# Reshaping a nanobody's interface with SarZ

The nanobody in this study covered a mostly helical surface of SarZ, a helix-turn-helix transcriptional regulator from Dehalobacter. That surface ran from a patch of tyrosines and polar amides to the C-terminal helix, where acidic and nonpolar side chains sat together.

Target sequence: MEDCIYKSSPYRSPGSRIAVLYRMDRDFFAKKLKEYCLGTSEMAVLLQLSYYRELSQDQISTNIVMDKTTLSKIVKKLLHKGHIYMVRDTQDNRVHLLGLTQKGQEMIPVLKDATAEWVSIISKGFEPEEITLFCNILDRMIVSVEAYEADQVNN

Starting nanobody: EVQLQESGGGLVQAGGSLRLSCAASGRYVSRYAMGWFRQAPGKEREFVAEIQPSGSSTYYADSVKGRFTISRDNAKNTVYLQMNSLKPEDTAVYYCAARYQGWGFIPYWGQGTQVTVSS

Predicted complex (target, then binder):
């Protein structure tokens, strides 16, 4: 019998726990946003526009590390639902700028409240110092992966 | 974790200039997008400018385009906001901010520095 999950014992690593939490995170927001007919990728785009007011699709794709094909589909959904507007940049007709409509602006408190609720759930029973340390460790892991990837490109 | 400390705020007359600095500490801080937000009394905090980790891309709010310039010195882990042609409506507390790419929110903020532009 050969079982790929036992070849290197990777199922006991932080990666499997991160994957489980990520799925639980996505499921939580999918349920919370269902009554508003929004997906979690749409949520990410709306939050970006709340911070920056107007962004091109290229800027959004870079900011949230989302491929352009996926982002184009999300933008079409948000335009259809009336949460965002799109205009041509008057100084460069090849560039479209996206911004929040009033309907989109009204969603922002809902998205922030849902985020706060999720944080409360996953932080329950921990001291604040533990959560701070956990976030710091996660940030350092992300930086380590990016440093590794940058080194691979330069070699 | 990332810690941010602003400096350079103060009182300046309309038409004048001011340069804000944000010293960042933490491992691999140079890989974070960093920027400035501001909040006037009774108003919501609003975006001013942001610079990507490489320095290759900068973004500005329409209200400050052409007057403000953001830059970074990764050797010093410091981000600068050069504010020229200041107007009374630029009066606000200016906050330094840092985030990693792909995040939908901004987890790291400075304490703020007051900028007051008198007419």
């Amino acid at each position: 019998m050969e079982d790929c999950i036992y070849k290197s014992s990777p199922y006991r690593s932080p990666g499997s726990r991160i994957a489980v939490l990520y799925r639980m995170d996505r499921d939580f927001f999918a349920k919370k946003l269902k009554e508003y007919c929004l997906g979690t990728s749409e949520m990410a785009v709306l939050l970006q526009l709340s911070y920056y007011r107007e962004l091109s699709q290229d800027q959004i794709s870079t900011n949230i590390v989302m491929d352009k094909t996926t982002l184009s589909k999300i933008v079409k959904k948000l335009l259809h639902k009336g949460h965002i507007y799109m205009v041509r940049d008057t100084q460069d007709n090849r560039v479209h700028l996206l911004g929040l409509t009033q309907k989109g602006q009204e969603m922002i408190p809902v998205l922030k409240d849902a985020t706060a609720e999720w944080v409360s759930i996953i932080s329950k029973g921990f001291e604040p110092e533990e959560i701070t340390l956990f976030c710091n460790i996660l940030d350092r892991m992300i930086v380590s992966v990016e440093a590794y990837e940058a080194d691979q490109v330069n070699n | 974790e990332v810690q941010l400390q602003e400096s350079g705020g103060g009182l300046v007359q309309a038409g004048g200039s001011l340069r804000l600095s944000c010293a960042a500490s933490g491992r691999y801080v140079s890989r974070y997008a960093m920027g400035w937000f501001r909040q006037a009394p009774g108003k919501e905090r609003e975006f001013v400018a942001e610079i990507q980790p490489s320095g290759s891309s900068t973004y500005y709010a329409d209200s400050v385009k052409g007057r403000f310039t953001i830059s970074r010195d990764n050797a010093k882990n410091t981000v600068y906001l050069q504010m020229n042609s200041l107007k009374p409506e630029d009066t606000a507390v200016y906050y330094c901010a840092a985030r990693y790419q792909g995040w939908g929110f901004i987890p790291y903020w400075g304490q703020g520095t007051q900028v007051t532009v008198s007419s």

All structures and outcomes here came from computer prediction, and none was tested at the bench. Residues are numbered sequentially along each chain, without an antibody numbering scheme. Each candidate was built from, and compared with, the best design so far, called the parent.

## Around the target's Gln48, Asn63 and Ala147

The first candidate carried W103Y in CDR3, where the binder's Trp103 made a backbone hydrogen bond to the target's Gln48. The substitution was computed to be favorable, and this candidate became the parent. Tyr103 only grazed the target's Gln48 and Ile64, so its contacts did not explain the gain, though a smaller ring may have been easier to accommodate.

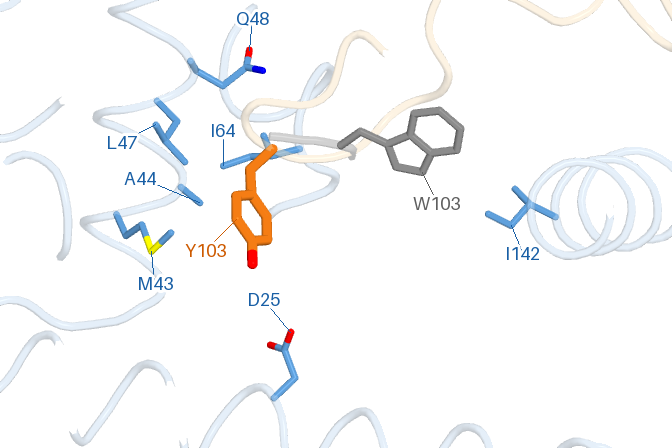
W103Y near the target's Gln48 and Ile64, with the old side chain in gray, the new one in orange and target residues in blue. The close-ups each come from a single predicted structure, whose polar contacts are dashed; some don't hold up in repeat predictions, and the text doesn't count them.

In CDR1, R31Y replaced an arginine that rested against the target's Val143 and Ala147. It was computed to be strongly unfavorable and was dropped. The model could not place the binder reliably, leaving the cause unclear.

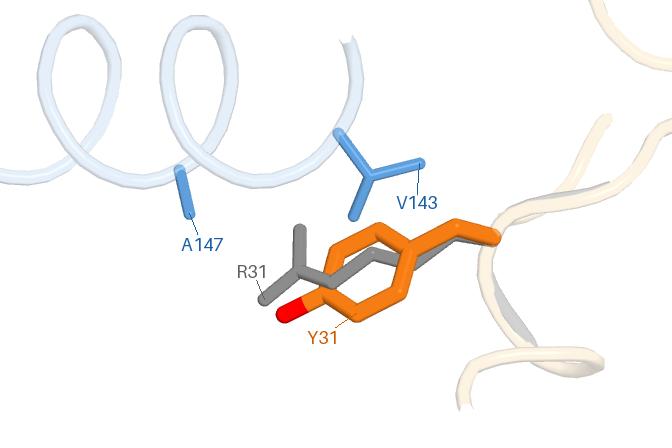
R31Y beside the target's Val143 and Ala147.

G102S added a side chain to a CDR3 glycine whose backbone hydrogen-bonded to that of the target's Asn63. The computed effect was unfavorable, and the parent stayed. The binding arrangement became uncertain, perhaps because serine disturbed the local backbone without offering a useful contact in return.

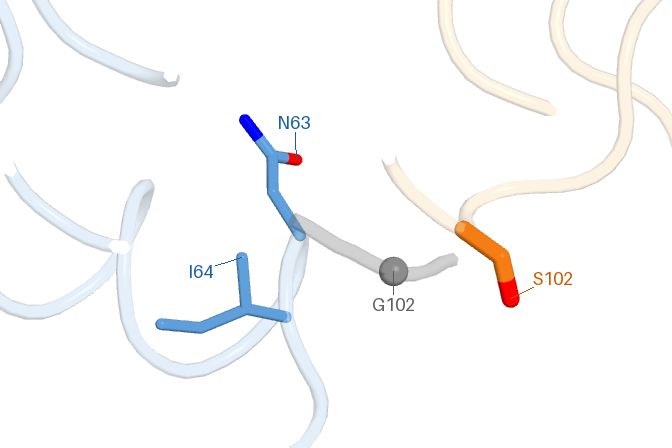
G102S near the target's Asn63 and Ile64.

R31K kept the positive charge of the binder's Arg31, which lay on the target's Val143 and Ala147. This was computed to be about neutral and was not adopted. Lys31 made no lasting contact, while the binder's Gln101 gained one with the target's Thr62. Arginine's own packing therefore seemed dispensable.

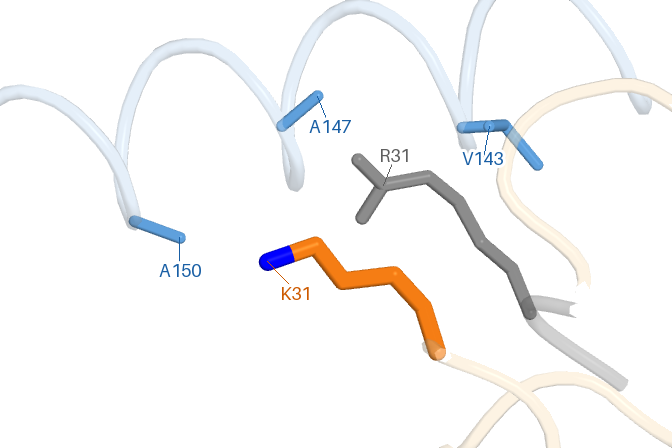
R31K with the target's Val143, Ala147 and Ala150.

## The polar site at the target's Tyr52 and Asn63

The binder's Arg99 hydrogen-bonded to the target's Tyr52 and Asn63 and also leaned against Asn63. R99T, which put a short, branched side chain there, was computed to be strongly unfavorable. No dependable complex emerged, and threonine probably could not reach arginine's partners.

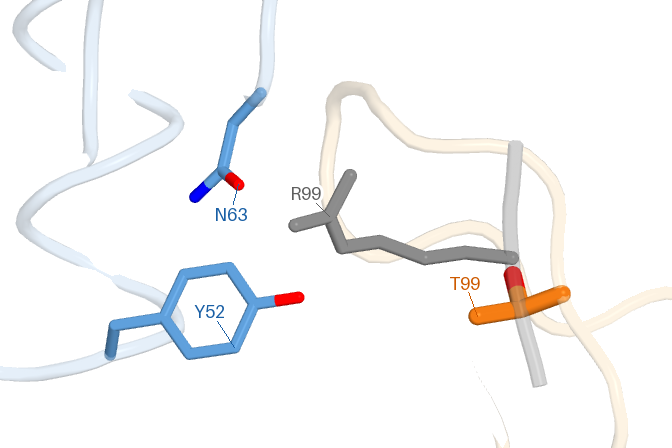
R99T at the target's Tyr52 and Asn63.

R99S exchanged the same hydrogen-bonding arginine for serine. It too was computed to be strongly unfavorable, with the binder's position unresolved. A small hydroxyl, branched or not, was apparently no substitute for a long side chain ending in hydrogen-bond donors.

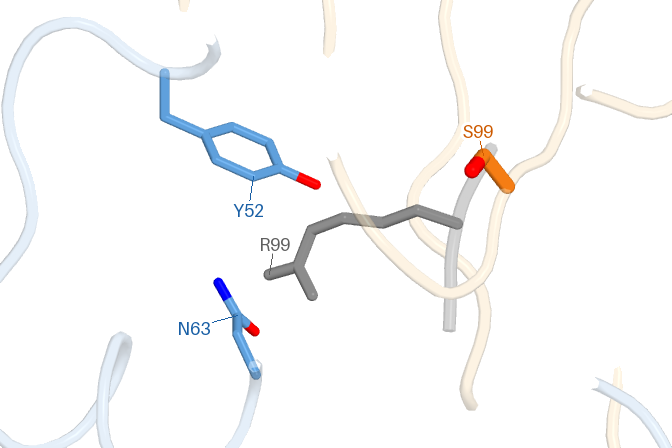
R99S facing the target's Tyr52 and Asn63.

R99P placed a rigid ring where Arg99 had linked those target residues. The prediction was unfavorable, though less so than for threonine or serine, and Arg99 was retained. The pose was again doubtful, consistent with proline's inability to donate hydrogen bonds.

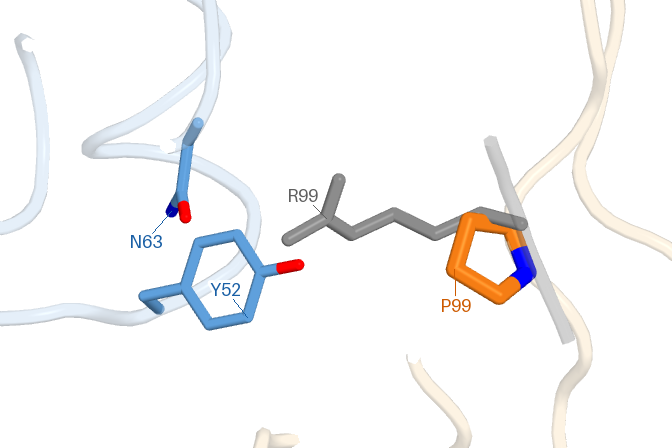
R99P laid onto the parent's pose, with the target's Tyr52 and Asn63.

## CDR3 between the target's Tyr51 and C-terminal helix

One candidate combined Y103F and I106V. The binder's Tyr103 had brushed the target's Gln48 and Ile64, and its Ile106 had packed against the target's Tyr51. Together the substitutions were computed to be strongly unfavorable, and both were discarded. With no trustworthy pose, the loss could not be assigned to the missing hydroxyl or to the shorter aliphatic side chain.

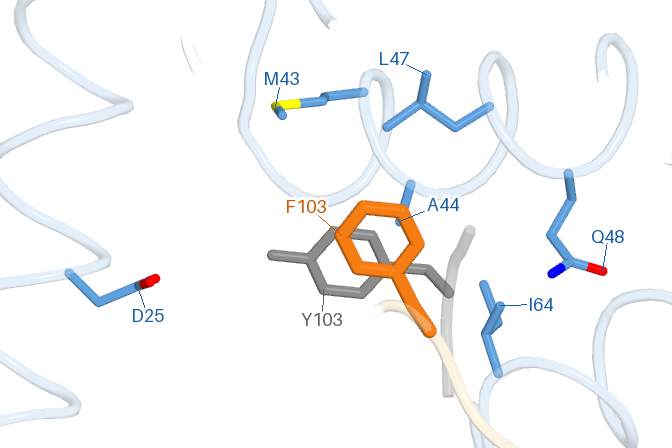
Y103F near the target's Leu47, Gln48 and Ile64.

Y100H altered the binder's Tyr100, whose ring covered the target's Ile142 and Val143. Computed to be unfavorable, it left the parent in place. The model did not settle on a binding mode, and the more polar imidazole plausibly suited this nonpolar patch less well.

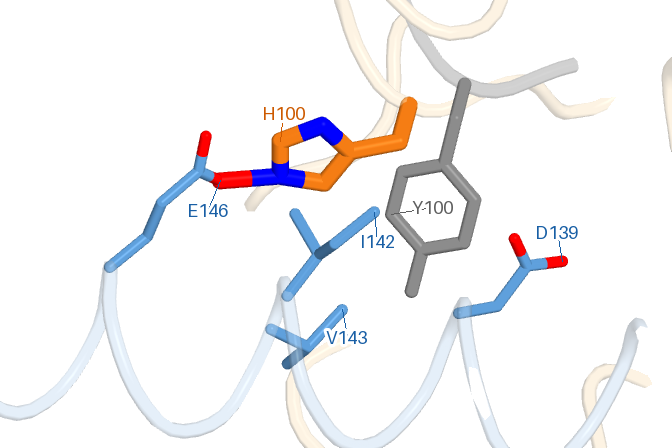
Y100H at the target's Ile142 and Val143, with Asp139 and Glu146 nearby.

Y100K swapped that same ring on the target's Ile142 and Val143 for a flexible, charged chain. The computed effect was strongly unfavorable, so Tyr100 stayed. Placement was unreliable here too, suggesting that a charge fitted the patch poorly despite the acidic residues around it.

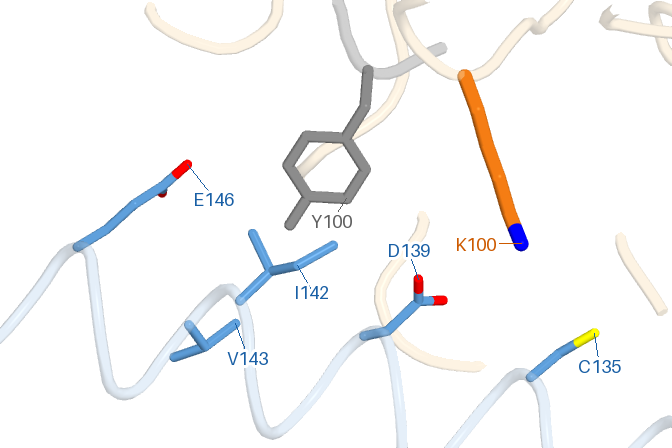
Y100K among the target's Asp139, Ile142, Val143 and Glu146.

The next candidate paired Y100P with G102R, changing both the tyrosine on the target's Ile142 and Val143 and the glycine bonded to the backbone of the target's Asn63. The pair was computed to be strongly favorable and was carried forward.

Pro100 sat against the target's Asp139, Ile142 and Val143. Arg102 lay along the target's Thr62 and Val65, formed salt bridges with Glu146 and Glu149, and made a backbone hydrogen bond to Glu146. Elsewhere in the binder, Tyr32 met the target's Val143, and the backbones of Gln101 and Gly104 bonded to the target's Glu146 and Gln48, respectively. The binder's Glu50 lost its packing with the target's Tyr52. The loop seemed to have reseated, matching a nonpolar ring to the nonpolar patch and a positive charge to the glutamates. Neither substitution was tested alone, so they shared the credit.

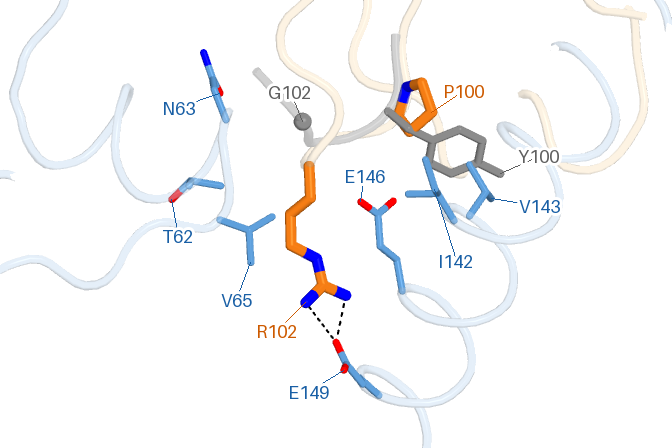
Y100P and G102R with the old binder laid onto the new pose, among the target's Thr62, Val65, Ile142, Val143, Glu146 and Glu149.

R99D and G104T were then made together. The binder's Arg99 still bonded to the target's Tyr52 and Asn63, while Gly104 used its backbone to bond to the target's Gln48 and Asn63. This candidate was computed to be strongly unfavorable and was set aside. No credible pose was found. Reversing the charge at 99 or crowding the backbone at 104 could each have been responsible.

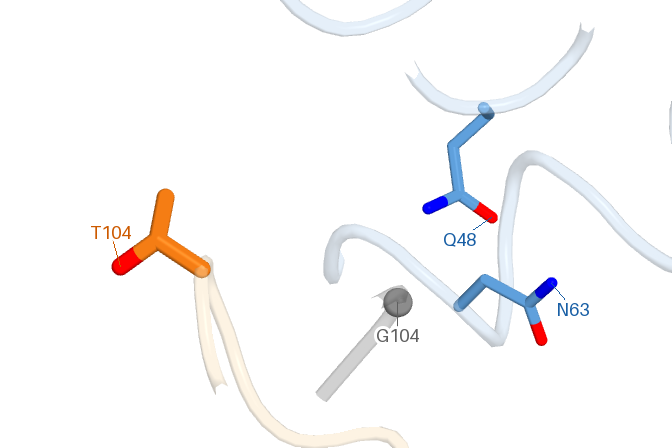
G104T laid onto the parent's pose, next to the target's Gln48 and Asn63.

## Along the target's C-terminal helix

P107V replaced a CDR3 proline that touched the target's Asp139. It was computed to be favorable, giving a new parent. Val107 kept that contact, and the binder's Tyr28 gained packing with the target's Ala147, while the binder's Pro100 and Tyr108 lost their contacts with Asp139. Releasing proline's constraint may have let the binder shift along the helix, but these mixed changes gave no clear explanation.

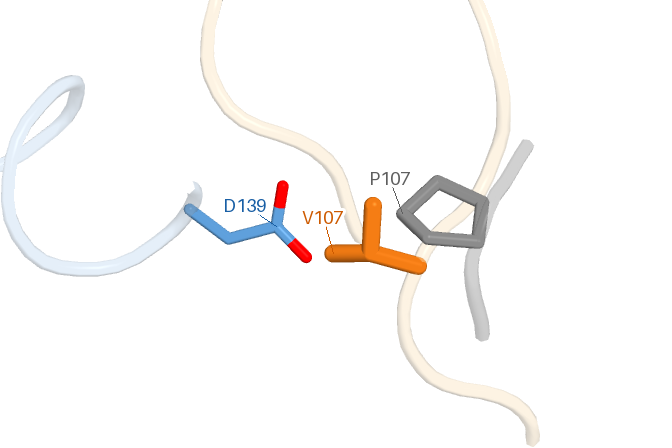
P107V beside the target's Asp139.

R102H changed the binder arginine that lay across the target's Thr62, Val65 and Glu146 and formed salt bridges with Glu146 and Glu149. The substitution was computed to be strongly unfavorable and was not kept. The complex could not be modelled with confidence. Histidine, shorter and mostly uncharged at neutral pH, was unlikely to sustain those salt bridges.

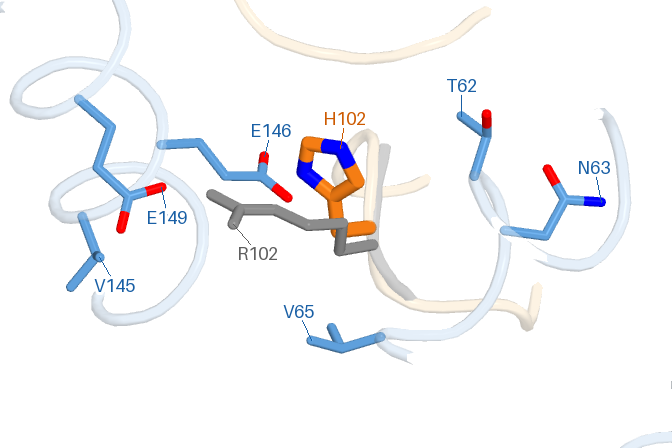
R102H near the target's Thr62, Val65, Glu146 and Glu149.

R31Y was made again on the current parent, in which the binder's Arg31 touched the target's Ala147. Here it was computed to be favorable, and it joined the parent. Tyr31 spread over the target's Ala147 and Ala150 and hydrogen-bonded to Asp151. Small alanines leave room for a flat ring, whose hydroxyl can reach a carboxylate beyond them. Since the same substitution had been strongly unfavorable earlier, the intervening CDR3 changes had probably positioned CDR1 to use this surface.

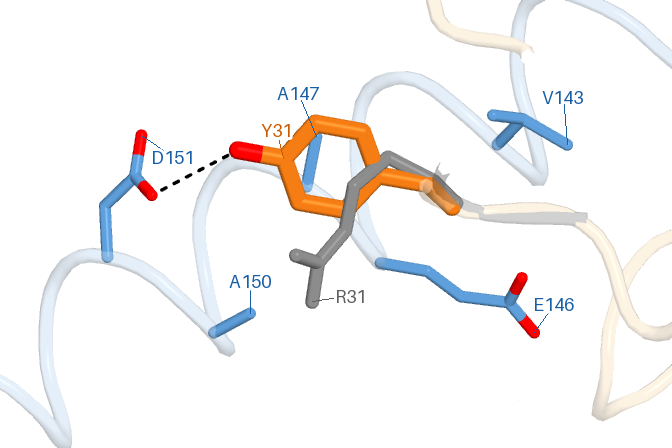
R31Y along the target's Ala147, Ala150 and Asp151.

R102Y put an aromatic ring in place of the binder's Arg102, with its packing near the target's Val65 and its salt bridges to Glu146 and Glu149. The computed outcome was strongly unfavorable, and arginine remained. Tyr102 still touched the target's Val65 and Glu146 and kept the backbone bond to Glu146, but the salt bridges and its contact with Thr62 vanished.

The binder also lost the salt bridge from its Lys65 to the target's Asp89 and the backbone bond from its Gly104 to the target's Tyr52. New contacts from its Glu50 to Tyr52 and its Gln101 to Thr62 evidently did not compensate. As with histidine, the missing positive charge was a likely cause.

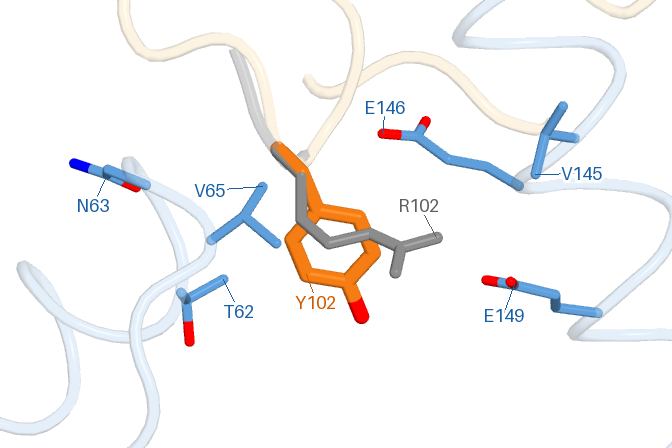
R102Y among the target's Thr62, Val65, Glu146 and Glu149.

## Against the target's Tyr51

F105M replaced the binder's Phe105, which lay against the target's Tyr51. This was computed to be unfavorable, so phenylalanine stayed. Met105 still reached Tyr51, suggesting that a flexible chain matched that ring less well than another aromatic ring had.

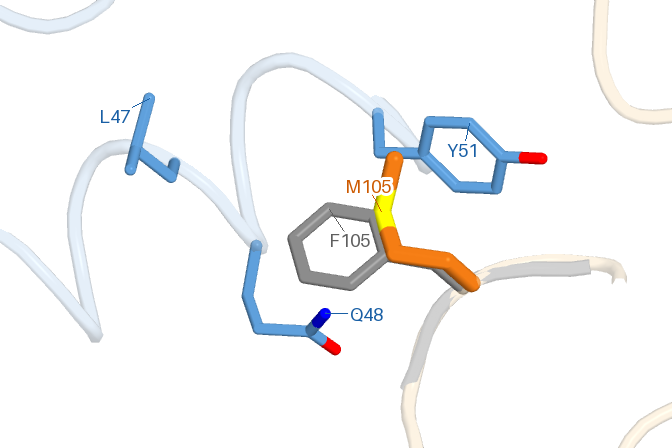
F105M near the target's Leu47, Gln48 and Tyr51.

## What this surface asks of a binder

The best design carried R31Y, Y100P, G102R, W103Y and P107V. It was computed to be far more favorable than the starting nanobody, and its interface was predicted with confidence.

Final nanobody: EVQLQESGGGLVQAGGSLRLSCAASGRYVSYYAMGWFRQAPGKEREFVAEIQPSGSSTYYADSVKGRFTISRDNAKNTVYLQMNSLKPEDTAVYYCAARPQRYGFIVYWGQGTQVTVSS

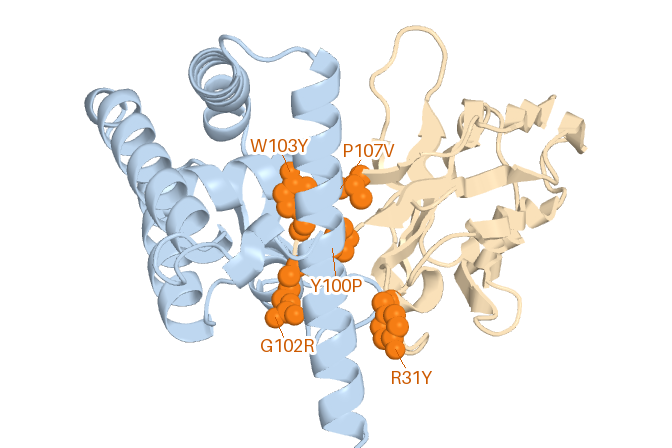
The final complex, with the target in pale blue, the binder in pale orange and the side chains that differ from the start as orange spheres.

The predictions favored a CDR3 that spanned the target's polar patch and C-terminal helix. Arginine at binder position 99 supplied long-reaching hydrogen bonds to the target's Tyr52 and Asn63. Arginine at 102, introduced with proline at 100, paired with the target's Glu146 and Glu149, while the proline covered Ile142 and Val143. The binder's Gly104 offered backbone hydrogen bonds, and its Phe105 and Ile106 packed against the target's Tyr51, aided by framework Phe37. Tyrosine at 103 and valine at 107 were also preferred, for less evident reasons.

With that CDR3 in place, the predictions favored tyrosine at binder position 31, lying over the target's Ala147 and Ala150 and reaching Asp151. They disfavored short side chains at 99, histidine or lysine at 100, serine, histidine or tyrosine at 102, methionine at 105, and tyrosine at 31 before the CDR3 had been reshaped.